# Refining a Minibinder Against a PIG-L Family Deacetylase

The target, a PIG-L deacetylase family protein from Halomonadaceae: MKELLGKRILVIGAHPDDEVLGCGGLLAANADAGGESHVLIVSEGNAAQYGQNEEASKLRHSQLVGAGESLGVSQIFHWDYPDMRLDEVPHIELNSHLQNLISGGGYEFVFTHHPYDVNLDHKVVFQSVLVAVRPTPSCCVKGLFTYHVNSSTEWGMACHTDRFIPNAFLDISNWLDRKLNALSVYKDEIREYPHPRSIKAVRDRARVFGSEVGYEAAEAFGVIYWR

The starting design, an 89-residue minibinder: GAKELVREFLRVLEEQDYEDISDEAIDRLEELADEMIEALKDDEEKDIKAMVFKIFLEIIREARGDKKERRFFAEAMHRSARKLLRKVS

Folding the sequences together gives this model.
Amino acid sequence: MKELLGKRILVIGAHPDDEVLGCGGLLAANADAGGESHVLIVSEGNAAQYGQNEEASKLRHSQLVGAGESLGVSQIFHWDYPDMRLDEVPHIELNSHLQNLISGGGYEFVFTHHPYDVNLDHKVVFQSVLVAVRPTPSCCVKGLFTYHVNSSTEWGMACHTDRFIPNAFLDISNWLDRKLNALSVYKDEIREYPHPRSIKAVRDRARVFGSEVGYEAAEAFGVIYWR
Amino acid sequence: GAKELVREFLRVLEEQDYEDISDEAIDRLEELADEMIEALKDDEEKDIKAMVFKIFLEIIREARGDKKERRFFAEAMHRSARKLLRKVS
Repeated sequence: MKELLGKRILVIGAHPDDEVLGCGGLLAANADAGGESHVLIVSEGNAAQYGQNEEASKLRHSQLVGAGESLGVSQIFHWDYPDMRLDEVPHIELNSHLQNLISGGGYEFVFTHHPYDVNLDHKVVFQSVLVAVRPTPSCCVKGLFTYHVNSSTEWGMACHTDRFIPNAFLDISNWLDRKLNALSVYKDEIREYPHPRSIKAVRDRARVFGSEVGYEAAEAFGVIYWR
Repeated sequence: GAKELVREFLRVLEEQDYEDISDEAIDRLEELADEMIEALKDDEEKDIKAMVFKIFLEIIREARGDKKERRFFAEAMHRSARKLLRKVS
């Protein structure tokens, strides 16, 4: 996947921190290679608490901006669709919004959630992204990839076909520490080991992915298409 | 105004050893970030960048014994502050 570095890419997630968990190494590596990375987070990211307020929303947005800046992300889009209720958004509305962003963005490669993740918001985002980047003759996107989100994607256990089975790997051996530093921006989302969202567990998974393909550390992806 | 606050923030930060930023410097940088947030409250993009400084400073304060993490966030903060200075000038 080294060939994707130095390119114009879009990483799409449902909630703030998805982009770091799935693609933090990719984002850092692409910035170092002179590529232009954009991040889109579809939901506000605050629905976990009843009675959300402007201060909590502003903090979450600041964390998203801070994490992106620390990784060298060029542009951050943070939409305000309802967290944990993306399935209640009319599909036409979300699909059209994504289509408008992507068609004007000139992205060569798009990264988003695994389609059978335990989190329904991740499934909704995948479906809408797939519609938005259909490989028609007019679509500029040359590749669509799916990524792993700790404490979510590995719990897609309803049947064998729900499993995230990566078939493309990016060497992030030189960017793992930067991924983990960026994750630390989301301090309130970090958990203690052995929780999959702990710093140790995130590091360990990157090292397991790496060892599957002869790297010290990797981010792993599913290829939907690559043309 | 906002321009002078960002200049002072950069001056204080640039005087520090990024692996060993003093507690007094962190406190002063946090005060400046608070003043920036108020001065920039009508510009959401710019006031968000000042809030990012507070987030990075909290990480730096808590990253005792991890010199690489402290340096990483100090450098990120410096780059972000220089960009903000250009936007408020």

The site comprised two helical stretches of the target, K58 to S70 and R178 to K187. Small or nonpolar residues, including S62, V65, G66, S70 and V185, offered surface for packing, while K58, E69 and K187 offered charges. The binder met them with its third and fourth helices.

Every structure and binding outcome described here was computed, and none came from an experiment.

## 1. S80W

The first mutant placed tryptophan at the binder's S80, a helix 4 residue that hydrogen-bonded to target E69. The mutation was predicted to be neutral, and the starting design was retained. The new ring lay against target V65 and E69, but the hydrogen bond was gone, as was a salt bridge from binder K49 to target E69. Added packing may have roughly offset the lost polar contacts.

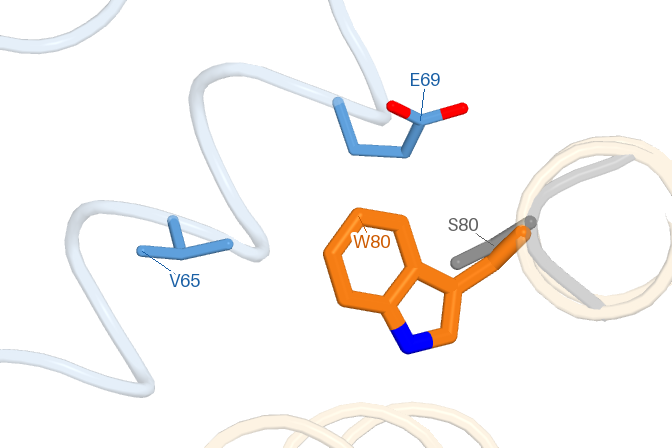
S80W with target V65 and E69, showing the old side chain in gray, the new one in orange and target residues in blue. Each close-up shows one of several predicted models, with close polar atoms joined by dashes; only those that persist from model to model count as bonds in the text.

## 2. F73L

On binder helix 4, F73 rested against target N181 and V185. When it became leucine, computed binding went down sharply, and the mutant was discarded. The binder could no longer be placed reliably on the target, so there were no new contacts to interpret. Leucine is also hydrophobic, which suggests that the size or flat shape of the ring mattered.

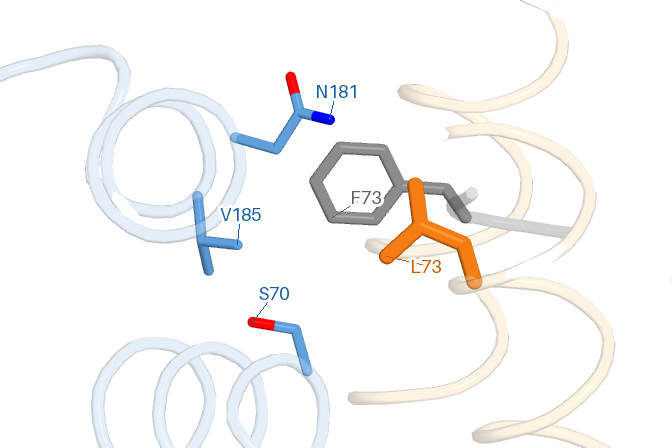
F73L with target S70, N181 and V185.

## 3. I55V and I59P

Two isoleucines of binder helix 3 changed together: I55, which touched target L59, S62 and Q63, became valine, and I59, which touched target V185, became proline. Predicted affinity decreased, and neither mutation was kept.

V55 met target S62 and V185, while P59 found no lasting partner. Binder I48 and M51 also lost contact with target S62. Proline lacks the amide hydrogen used in helical hydrogen bonds and may have distorted the helix, although its effect could not be separated from that of the valine.

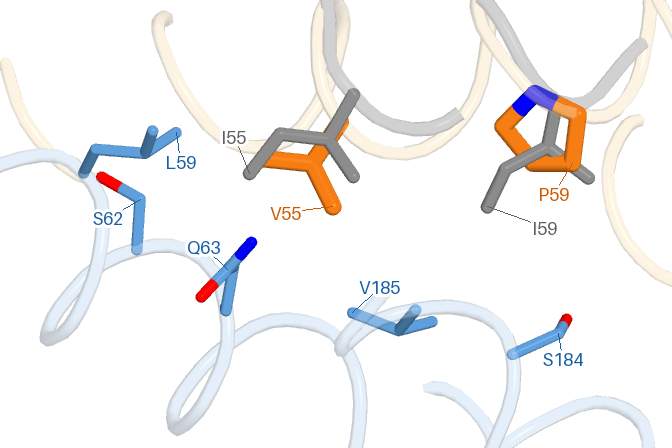
I55V and I59P with target L59, S62, Q63, S184 and V185.

## 4. K49Y

Tyrosine replaced the binder's K49, the helix 3 lysine that formed a salt bridge with target E69. This was predicted to boost binding, and the mutant became the best design so far. Y49 only grazed target E69, but binder K83 on helix 4 now paired with that glutamate. The benefit may have come from handing the salt bridge to a better-placed lysine.

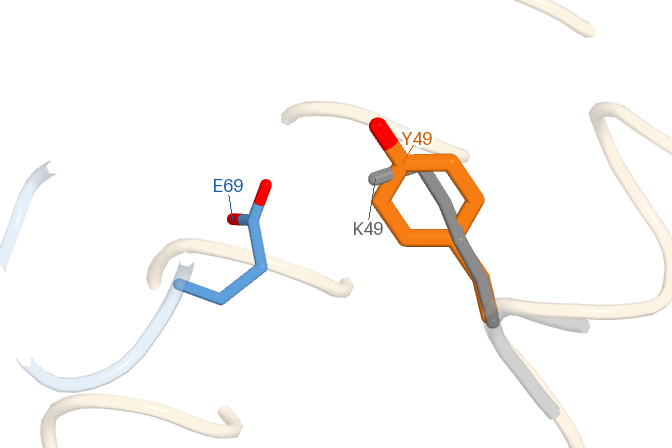
K49Y with target E69.

## 5. E62R

Binder E62, on helix 3, formed a salt bridge with target K187, and arginine reversed its charge. Computed binding was essentially unchanged, so the glutamate stayed. R62 donated a hydrogen bond to the backbone of target S184, possibly compensating for the lost bridge. Target K187 also still had a partner in binder E58.

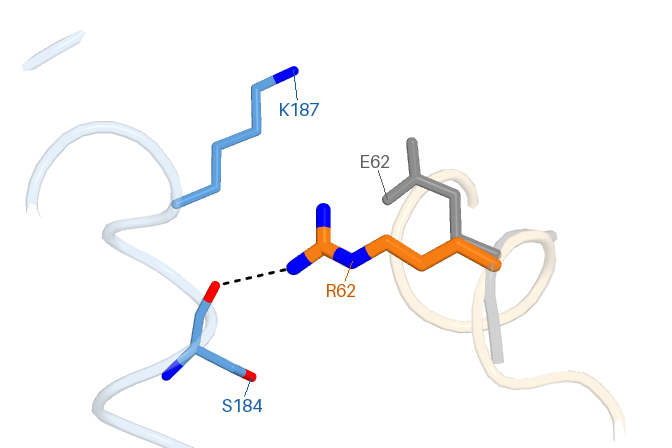
E62R with target S184 and K187.

## 6. Y49R

This mutant exchanged the binder's Y49, in light contact with target E69, for arginine. The mutation was predicted to diminish binding and was dropped. R49 formed a salt bridge with target E69, and the bridge from binder K83 disappeared. As with the original lysine, a positive charge at position 49 seemed to compete with K83 for the same carboxylate.

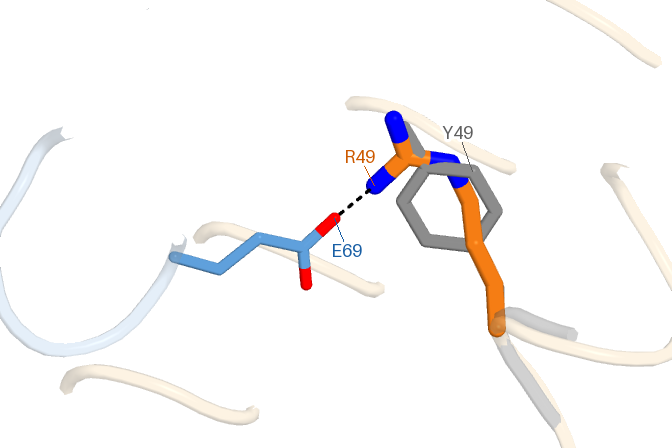
Y49R with target E69.

## 7. I48K and F72R

Binder I48 on helix 3 contacted target K58, H61, S62 and V65, while F72 on helix 4 covered target S70, R178 and N181. With lysine and arginine in their respective places, predicted affinity decreased greatly, and the pair was rejected.

K48 retained only target H61 and V65. R72 lay against target R178 and hydrogen-bonded to N181, but neither it nor binder A76 touched target S70 any longer. Each mutation gave up packing and put a positive charge near a positive target residue, so either could have been responsible.

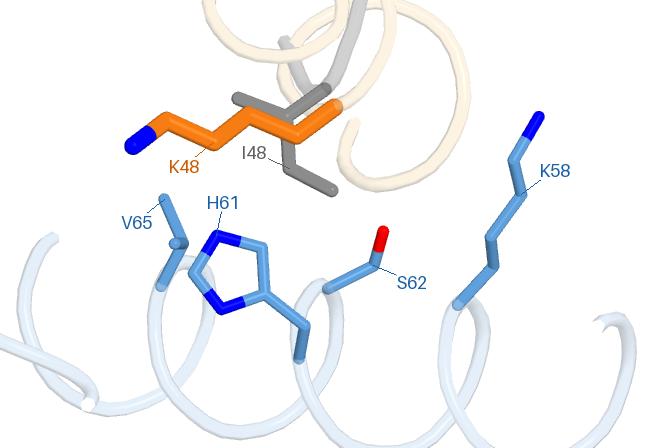
I48K with target K58, H61, S62 and V65.

## 8. F56E

The ring of binder F56, on helix 3, sat over target G66. Its replacement by glutamate was predicted to be strongly deleterious, and phenylalanine was kept. E56 made no persistent contact, and packing was also lost between binder I48 and target K58 and between binder A76 and target S70. Glycine leaves a hollow on a helix surface, which a ring probably covered far better than a carboxylate that prefers water.

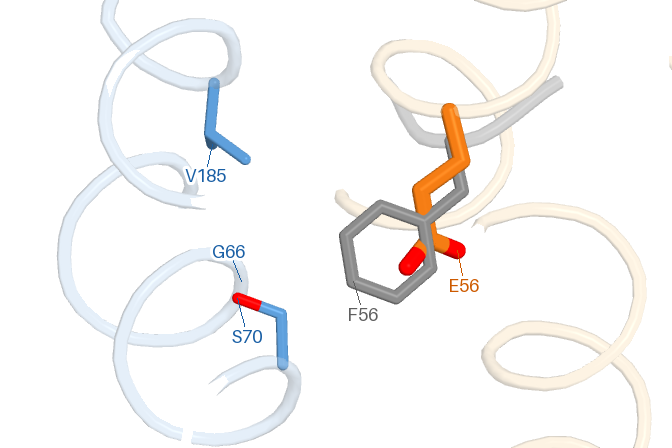
F56E with target G66, S70 and V185.

## 9. I48W and I59M

On binder helix 3, tryptophan replaced I48, which lay against target K58, H61, S62 and V65, and methionine replaced I59, the neighbor of target V185. Computed binding went down steeply, and both mutations were abandoned.

Despite its bulk, W48 touched only target H61 and V65. M59 left target V185 for S184 and K187. An oversized ring, the loss of a hydrophobic contact, or both could explain the result.

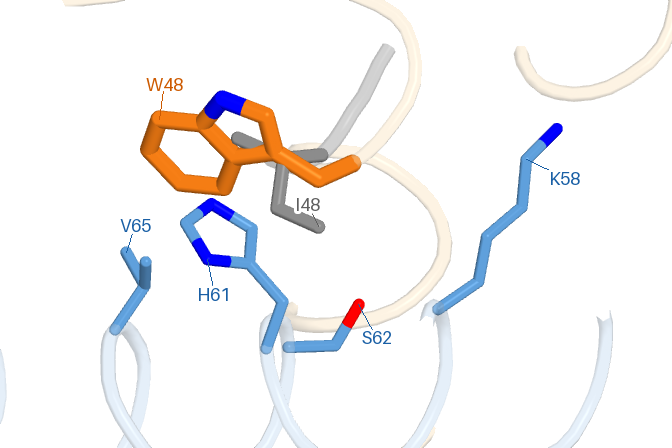
I48W with target K58, H61, S62 and V65.

## 10. I55N and A76N

Asparagine was introduced at two binder positions: I55 on helix 3, then touching target S62 and Q63, and A76 on helix 4, touching target S70. Predicted affinity held about level, and the best design so far stood. N55 hydrogen-bonded to target S62, and N76 stayed against target S70. These serines may accommodate polar neighbors, although opposing effects of the two mutations could also have cancelled.

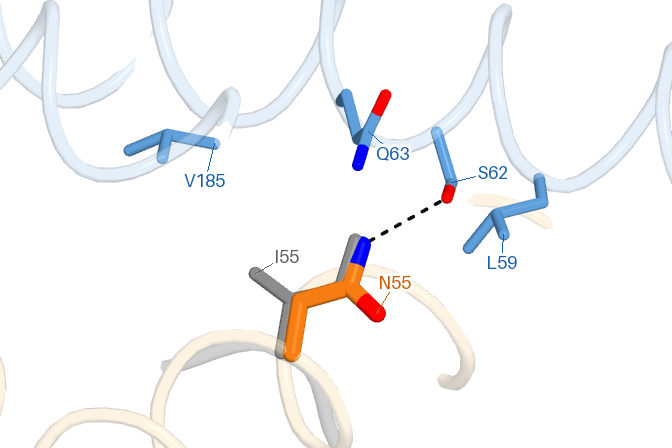
I55N with target L59, S62, Q63 and V185.

## 11. I48T

The binder's I48, still against target K58, H61, S62 and V65, was next changed to threonine. Computed binding went up, and I48T joined K49Y in the best design so far.

T48 preserved the packing with target H61, S62 and V65 and made a hydrogen bond to K58. Binder I55 also regained contact with target L59. Threonine is branched at the beta carbon like isoleucine, but is smaller and carries a hydroxyl. It probably suited a partly polar spot where the longer lysine and tryptophan had lost contacts.

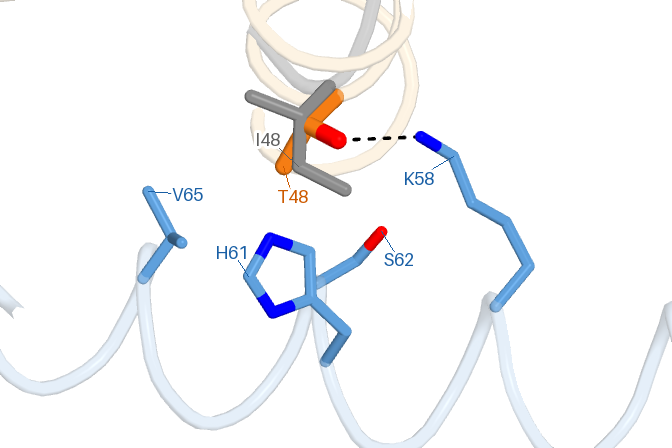
I48T with target K58, H61, S62 and V65.

## 12. Y49H

Histidine took the place of binder Y49, which only brushed target E69. The mutation was predicted to be deleterious, so tyrosine remained. H49 gained a hydrogen bond to target E69 with no evident loss elsewhere, and the contacts therefore did not explain the decline. Once again, a direct polar link from position 49 accompanied a poorer prediction.

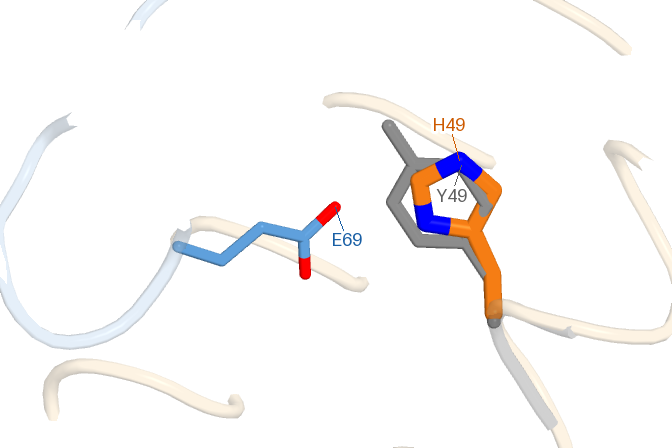
Y49H with target E69.

## 13. E69K

The binder had its own E69, on helix 4, in marginal contact with target N181 and S184. Changing it to lysine was predicted to diminish binding severely, and the mutant was set aside. No dependable arrangement of the complex emerged. Repulsion from target R178 or K187 was conceivable, but without a trustworthy structure the cause remained uncertain.

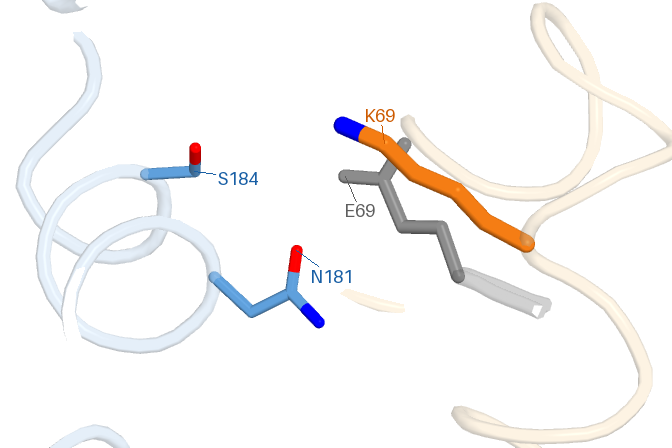
Binder mutation E69K, overlaid on the earlier design's pose, with target N181 and S184.

## 14. Y49M and F73H

Methionine replaced binder Y49, at the fringe of target E69, and histidine replaced binder F73, which leaned on target N181 and V185. Predicted affinity decreased, and neither was carried forward.

M49 had no stable contact, and H73 kept target N181 but lost V185. Binder I55 and A76 also parted from target L59 and S70, respectively. A smaller, more polar ring may have served position 73 poorly, in keeping with F73L, but removing the tyrosine could also have contributed.

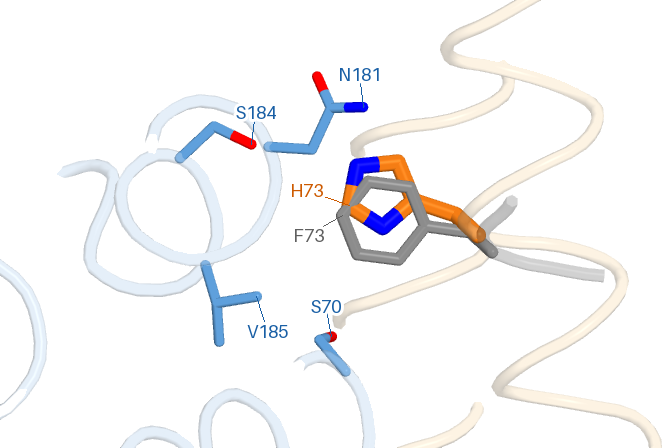
F73H with target S70, N181, S184 and V185.

## 15. E69K and A76V

On binder helix 4, E69, which skimmed target N181 and S184, again became lysine, while A76, against target S70, became valine. Together the mutations were predicted to be beneficial, and both entered the best design so far.

K69 remained only loosely in touch with target N181 and S184, whereas V76 reached target E69 as well as S70. Because this mutant differed from mutant 13 only by A76V, the valine was the likely source of the gain, perhaps through snugger packing by its extra methyl groups. A76V was never tried alone, so whether the lysine helped or was merely tolerated stayed unresolved.

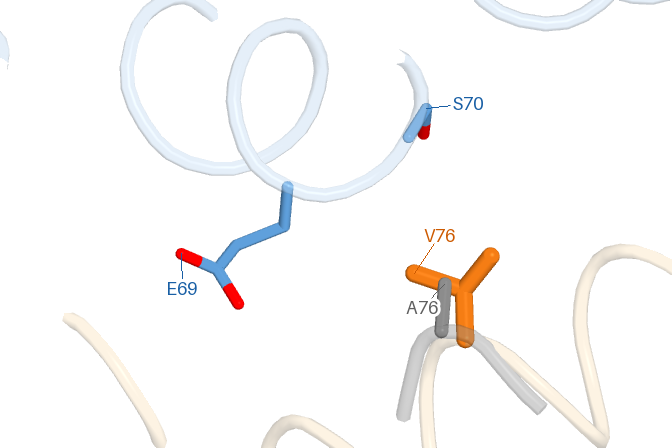
A76V with target E69 and S70.

## 16. E44M

Binder E44, on helix 3, hydrogen-bonded to target K58 through its backbone. With methionine there, computed binding hardly moved, and the mutation was not adopted. M44 made the same bond, presumably because a main-chain contact depends little on the side chain.

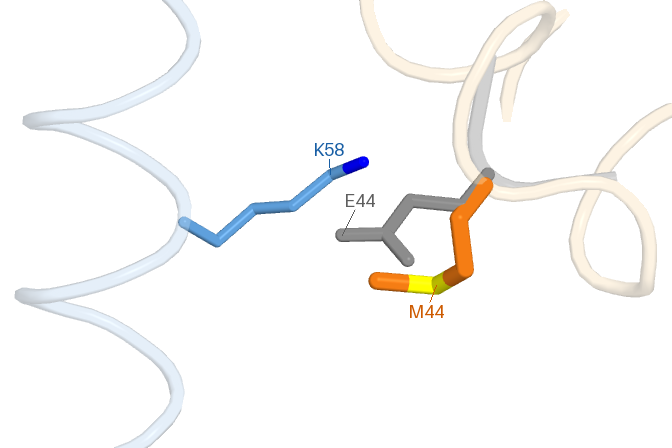
E44M with target K58.

## The final design

The best design overall was mutant 15: GAKELVREFLRVLEEQDYEDISDEAIDRLEELADEMIEALKDDEEKDTYAMVFKIFLEIIREARGDKKKRRFFAEVMHRSARKLLRKVS

It carried I48T, K49Y, E69K and A76V. Its predicted binding was far better than that of the starting design, and its interface was modelled with confidence.

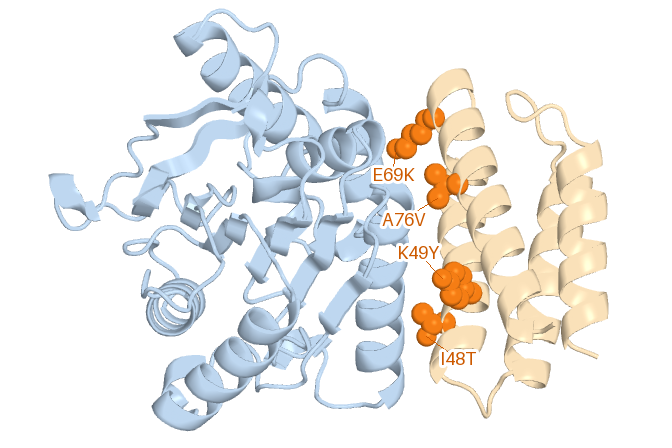
The final complex, with the target in pale blue, the binder in pale orange and side chains that differ from the start as orange spheres.

## What this target wants from a binder

The predictions favored a largely nonpolar face on two helices. Binder V52 and F56 covered target G66, I59 and F73 met target V185, and F72 lay across target S70, R178 and N181. The case for phenylalanine was clearest at positions 56 and 73, where single mutations were very costly. Compact, branched side chains were preferred elsewhere: threonine at 48, to pack while hydrogen-bonding to target K58, and valine at 76, tested alongside K69.

Complementary charges accompanied this face, with binder D47 pairing with target K58, binder E58 and E62 with target K187, and binder K83 with target E69. Tyrosine did best at position 49, where it left target E69 available to K83. Binder positions 44, 62 and 80 each tolerated the one substitution tried.

The predictions argued against glutamate at 56, a smaller side chain at 73, and lysine, arginine or histidine at 49, as well as lysine at binder position 69 without V76. Less certainly, since these mutations came in pairs, they disfavored long or bulky residues at 48, arginine at 72, and proline or methionine at 59. Overall, they favored preserving the packing first, since a new hydrogen bond or salt bridge did not reliably raise computed binding.